Student: What is the target, and where does the binder sit?

Tutor: It is the flavodoxin-like domain of human NADPH-dependent diflavin oxidoreductase 1. The site is a hydrophobic patch formed by helices and a loop, with charged residues at its edges.

Student: The target sequence is: LLVLFGSQTGTAQDVSERLGREARRRRLGCRVQALDSYPVVNLINEPLVIFVCATTGQGDPPDNMKNFWRFIFRKNLPSTALCQMDFAVLGLGDSSYAKFNFVAKKLHRRLLQLGGSALLPVCLGDDQHELGPDAAVDPWLRDLW

The starting 76-residue minibinder is: AISALRGGARMSRAELERALREARRILEEVERMIAEASRIYRRTGDPDDRLELLFLRALEAFIERRIRELERMLAA

This is the structural model for those sequences.
């Protein structure tokens, strides 16, 4: 299991580390890493990846996934590139912004275009929810396991 | 097309033969993409073009491994 995150304020990193702890409690090997610290070429051979990404207020990716973002959206990547990958995308956003969870939504669609298989619909965590992002995240994580 | 590259399912001999043909077709396409990506990188020297070439080379290696796996399954 690989968890890759893009985090601006630390919330996506905190959720990713929670995922790592939950996987280890279930005796699953798990790596948790920032997206721009992970060699993107290695995604070709990754069978199971969970992406955890925040969207900034302007709809842009966090700083620690910008290099990944630029690469993965290159036009000439083959539609079979990620054919071995089962993936899930957990988004963290704020519904008070027009581009709510824009990064997570675009990434989920792009991973499908590159041949990946989605385990779940994209999670749209929302800071504006009365109970915070956990209202969407908690049931989604339960379905993941 | 993509299912030809994905492991894990048990397949009939006919399914294996079809998967092998499709994997070989995809490999040829990727090799053409590598040739073009290599030409572009030689012209530009751009690090992003180099990364795309390396990414395509990794995909080529994966497909070659899948082809060898399919060949072994057909030989068994």
């Amino acid at each position: 299991l690989l968890v890759l995150f893009g985090s601006q304020t630390g919330t996506a990193q905190d959720v990713s580390e929670r995922l790592g702890r939950e996987a280890r409690r279930r005796r699953l090997g798990c790596r948790v890493q920032a997206l721009d610290s992970y060699p993107v070429v290695n995604l070709i051979n990754e069978p199971l990846v969970i992406f955890v990404c925040a969207t900034t207020g302007q709809g842009d990716p966090p700083d620690n996934m910008k290099n990944f973002w630029r690469f993965i959206f290159r036009k000439n990547l083959p539609s079979t590139a990620l054919c071995q990958m089962d993936f899930a995308v957990l988004g963290l956003g704020d519904s008070s912004y027009a581009k709510f969870n824009f990064v997570a939504k675009k990434l989920h669609r792009r991973l499908l275009q590159l041949g990946g298989s989605a385990l779940l619909p994209v999670c749209l965590g929302d800071d504006q929810h009365e109970l915070g992002p956990d209202a969407a995240v908690d049931p989604w994580l339960r379905d993941l396991w | 097309a993509i299912s030809a590259l994905r492991g894990g399912a048990r397949m009939s001999r006919a399914e294996l033969e079809r998967a092998l043909r499709e994997a070989r077709r995809i490999l040829e396409e990727v090799e053409r993409m590598i040739a073009e990506a290599s030409r572009i990188y030689r012209r530009t020297g751009d690090p992003d073009d180099r990364l795309e070439l390396l990414f395509l080379r990794a995909l080529e290696a994966f497909i070659e491994r899948r082809i060898r796996e399919l060949e072994r399954m057909l030989a068994a």

How do they meet?

Tutor: The binder's second helix lays L51, F55 and L59 across target V40, I44, F71 and P78, while binder D48, D49 and E52 pair with target R70 or R74. Its first helix and N-terminal loop add contacts. All structures and binding effects here are a model's informed guesses, not measurements. Each mutant is compared with the template, the best design so far.

Student: Does L59→I loosen the binder's hold?

Tutor: No, the predicted hold is about the same. Both isomers reach from the second helix to target I44, P78 and A81. The template keeps leucine.

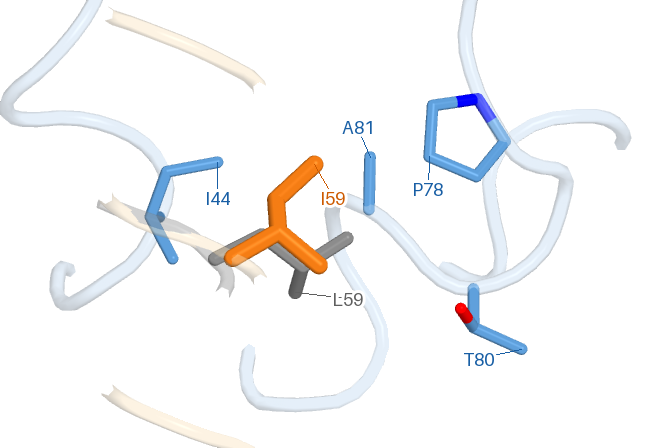
L59→I near target I44, P78, T80 and A81, with the old side chain gray, the new orange and target residues blue. Each close-up shows one of several predicted models, with close polar atoms joined by dashes; a bond that most other predictions lack is treated as absent in the text.

Student: What would you anticipate from L51→F?

Tutor: A large predicted decline. Binder L51 rests against target V40 and F71, and the mutant has no reliable bound arrangement to inspect. A rigid ring may be too bulky here, so leucine stays.

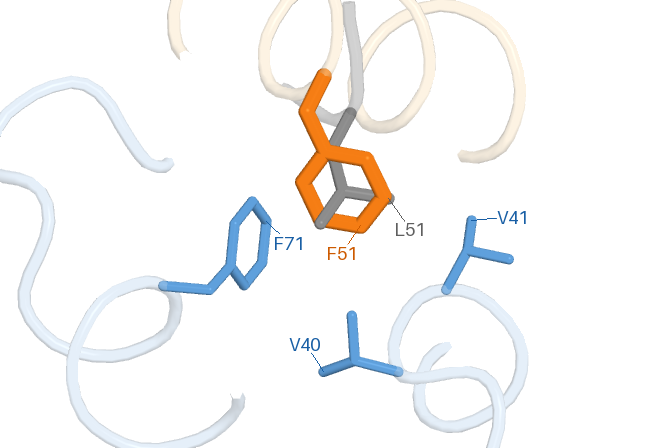
L51→F beside target V40, V41 and F71.

Student: What is the effect of I2→V?

Tutor: Neutral, as modelled. In the N-terminal loop, isoleucine touches target C83 and G115, while the shorter valine reaches only C83, at no evident cost. The template is unchanged.

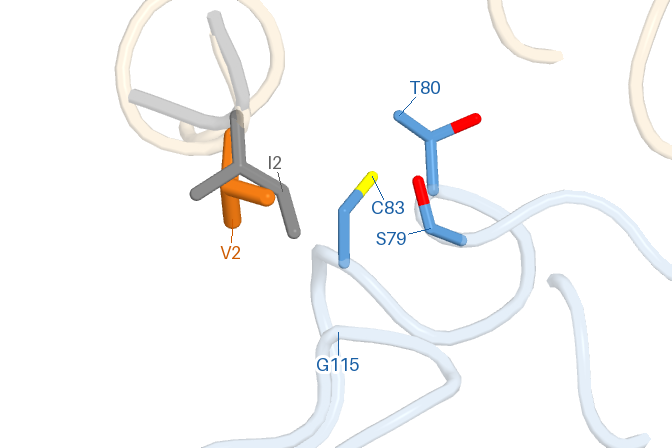
I2→V beside target S79, T80, C83 and G115.

Student: Is binding lost with I2→F?

Tutor: No, it is predicted to be preserved. The ring leaves target C83 and G115 for T80, and binder A1 takes over G115. Binder R6 loses target S117, and binder F62 loses target Q84. The loop seems adaptable, but isoleucine stays.

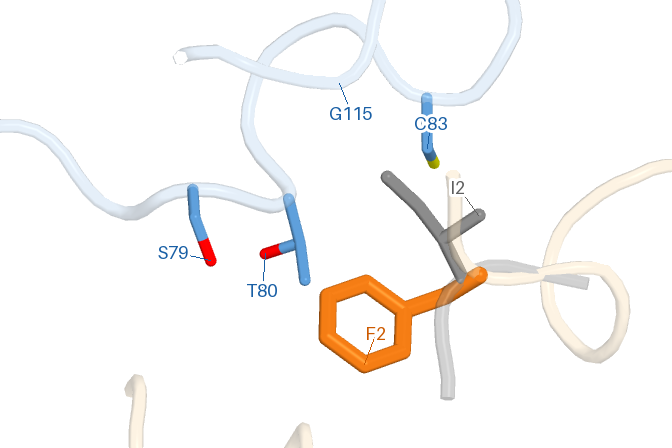
I2→F beside target S79, T80, C83 and G115.

Student: Does R6→K weaken the hold?

Tutor: No, the expected hold hardly changes. Lysine keeps this loop position's salt bridge to target D86 and hydrogen bond to target S117. Arginine's bond to the target C83 backbone disappears and looks dispensable. The template stands.

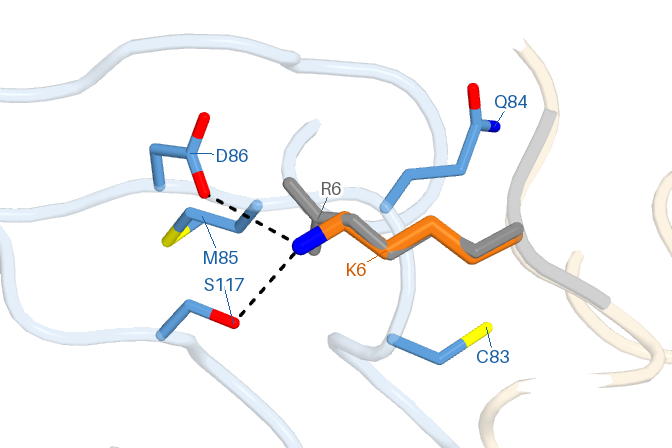
R6→K beside target C83, D86 and S117.

Student: What would you expect from A1→S + A9→E + L59→F?

Tutor: A predicted improvement, and this becomes the template. Binder loop positions 1 and 9 make no lasting target contact before or after. Binder F59 keeps target I44, P78 and A81 and adds T80, while target L77 passes from binder E52 to M33. The larger ring may cover the patch better, but no single mutation can be credited.

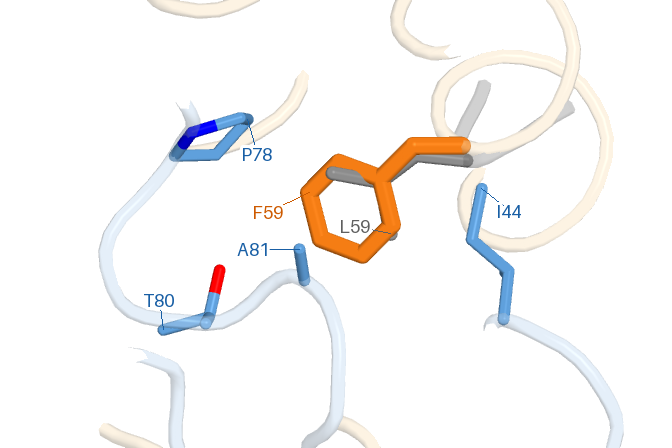
L59→F beside target I44, P78, T80 and A81.

Student: Briefly, what does E52→V do to binding?

Tutor: The computed effect is neutral. This second-helix position gives up its salt bridge to target R74, but valine still touches that residue and adds target F71 and N76. Binder F62 loses target I44. New packing may offset the lost charge pairing. Glutamate stays.

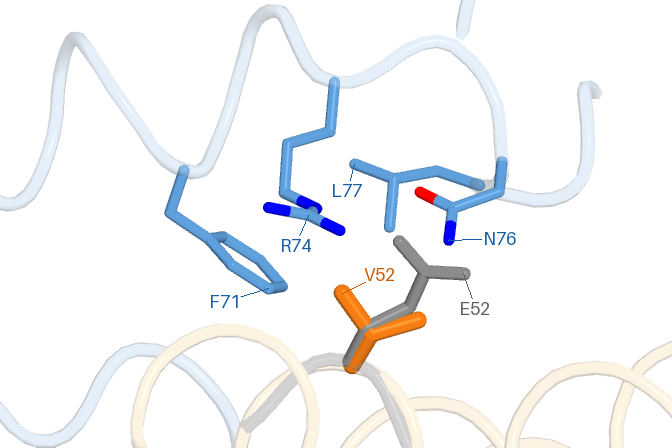
E52→V beside target F71, R74, N76 and L77.

Student: Is binding lost with L54→M + F55→I + F59→I?

Tutor: Yes, predicted binding falls sharply, with no dependable complex, so none is kept. In the template, binder L54 only grazes target V41, but binder F55 nestles among target V41, I44, F71, L77 and A81, next to the surface binder F59 covers. Removing both rings may hollow out the interface, though the mutations' effects cannot be separated.

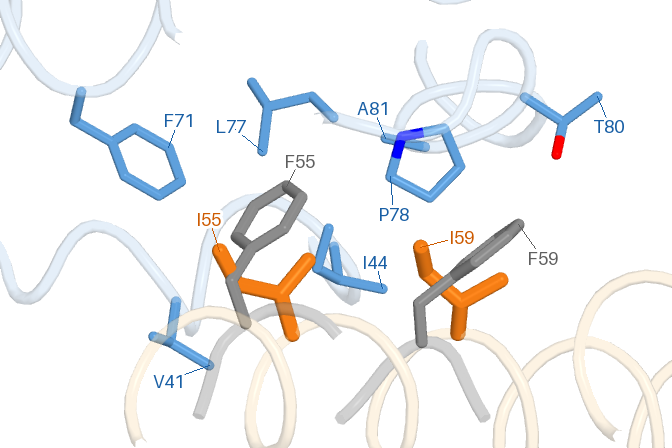
F55→I + F59→I among target V41, I44, F71, L77, P78, T80 and A81.

Student: Does I2→R + R6→K + G8→V reduce the hold?

Tutor: No, the modelled hold is much the same. Binder R2 loses target T80 but keeps C83 and G115, adding hydrogen bonds to their backbones and to target S117. Binder K6 drops target C83 and Q84, retaining the D86 salt bridge, and binder position 8 still makes no steady contact. Gains and losses may cancel, and the template stands.

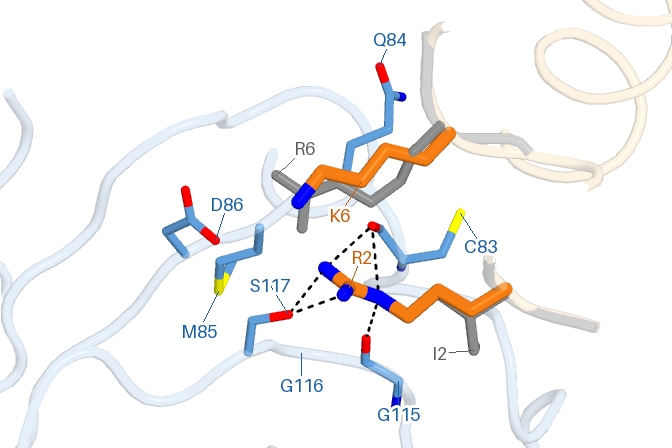
I2→R + R6→K beside target C83, D86, G115 and S117.

Student: What outcome would you anticipate for F59→H?

Tutor: A slight predicted improvement, which is carried forward. Histidine preserves the ring's contacts with target I44, P78, T80 and A81, and hydrogen-bonds to both the backbone and side chain of T80. A ring with polar nitrogens plausibly suits this partly polar spot. Binder L5 and I26 also gain contact with target T80.

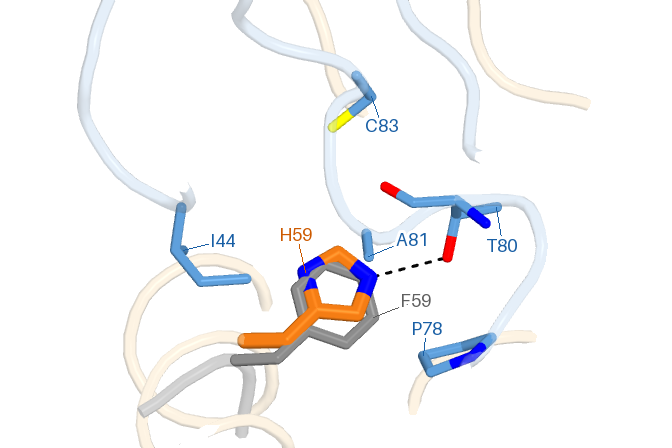
F59→H beside target I44, P78, T80, A81 and C83.

Student: How does E52→Q affect binding?

Tutor: Neutrally, by prediction. Uncharged glutamine replaces the salt bridge to target R74 with a hydrogen bond, bonds to the target K75 and N76 backbones, and still touches target L77. Binder S1 also replaces I2 against target G115. As with valine, the charge seems optional, but the template keeps glutamate.

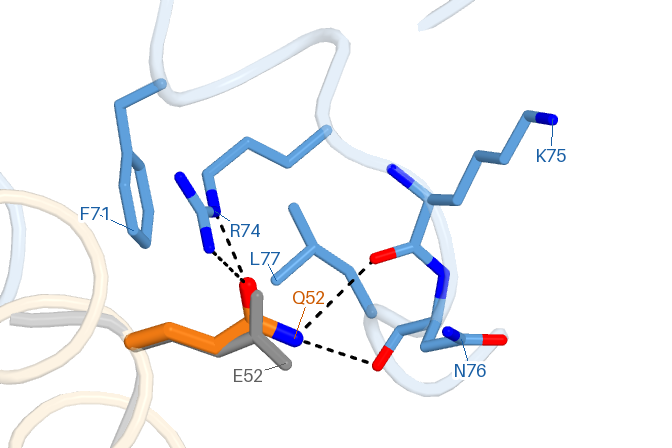
E52→Q beside target R74, K75, N76 and L77.

Student: Is binding lost with L51→Y?

Tutor: Yes, in part: predicted binding declines, so leucine stays. Tyrosine keeps target F71, shifts its packing from target V40 to V41, and hydrogen-bonds to both valines' backbones. However, binder A58 loses target I44, and binder R6 loses target S117. Together with phenylalanine, this suggests that a large ring fits poorly here.

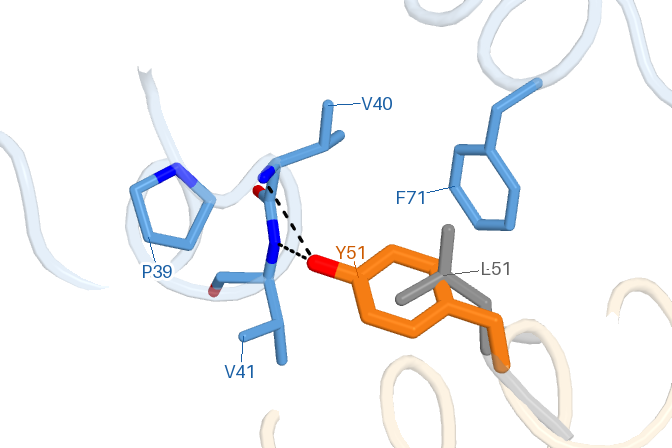
L51→Y beside target P39, V40, V41 and F71.

Student: Does I26→Q loosen the hold?

Tutor: No, the predicted hold becomes firmer, making this the template. Both side chains touch target T80 from the first helix, so the local contact does not explain the gain. The N-terminal loop does move: binder I2 leaves target C83 and G115 for L48 and L144, forming a backbone hydrogen bond with the latter, and binder L5 leaves target T80. That shift may contribute.

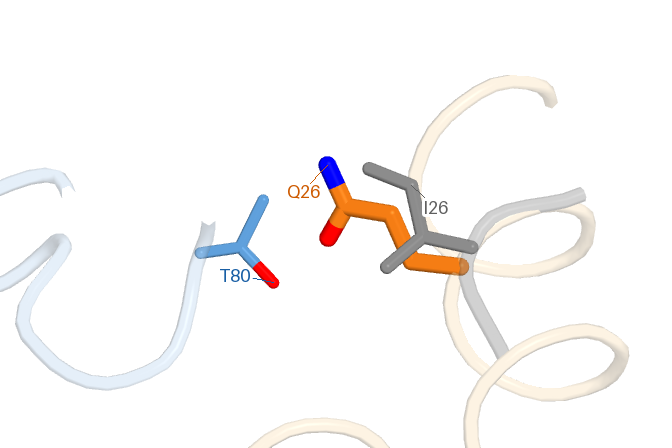
I26→Q beside target T80.

Student: What would you expect from F62→Y?

Tutor: Essentially no predicted change. Either ring on the second helix lies against target C83 and Q84, and the added hydroxyl forms no hydrogen bond to the target. Phenylalanine stays.

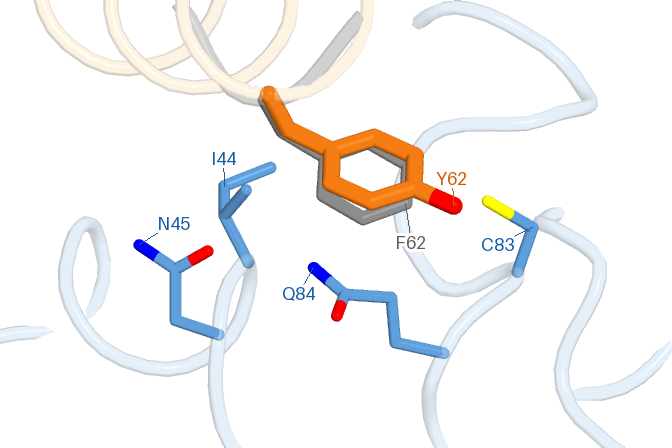
F62→Y beside target I44, N45, C83 and Q84.

Student: Which design is best overall?

Tutor: The one carrying A1→S + A9→E + I26→Q + L59→H, which has a confidently modelled interface and is predicted to bind far better than the start. Its sequence is: SISALRGGERMSRAELERALREARRQLEEVERMIAEASRIYRRTGDPDDRLELLFLRAHEAFIERRIRELERMLAA

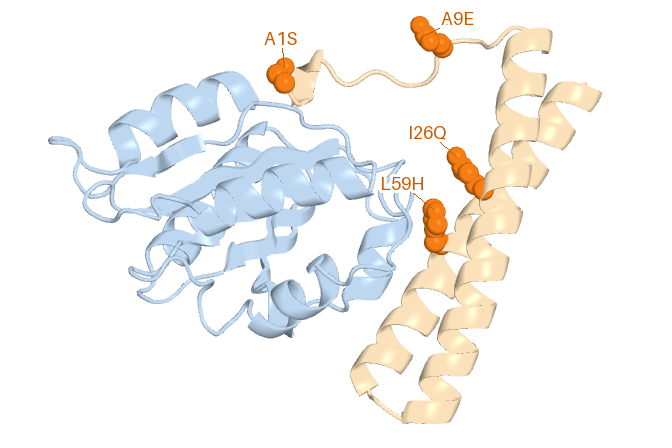
The final complex, with the target pale blue, the binder pale orange and side chains that differ from the start as orange spheres.

Student: So what does this target want from a binder?

Tutor: The predictions favor a helix with a mostly hydrophobic face: leucine at binder position 51 against target V40 and F71, phenylalanine at 55 in the middle of the patch, and a ring at 59, with a slight preference for histidine, which hydrogen-bonds to target T80. Glutamine is preferred over isoleucine at binder position 26, beside the same threonine.

Around that core, binder D48 and D49 pair with target R70 and R74, and binder R65 bonds to target N45, although no mutant tests these. The binder's N-terminal loop ends up against target L48, L119, L144 and W145. Binder positions 52 and 62 tolerate the substitutions tried, as do 2 and 6 in the loop's earlier placement. The predictions argue against large aromatics at binder position 51, and against replacing the rings at both 55 and 59 with isoleucine alongside L54→M.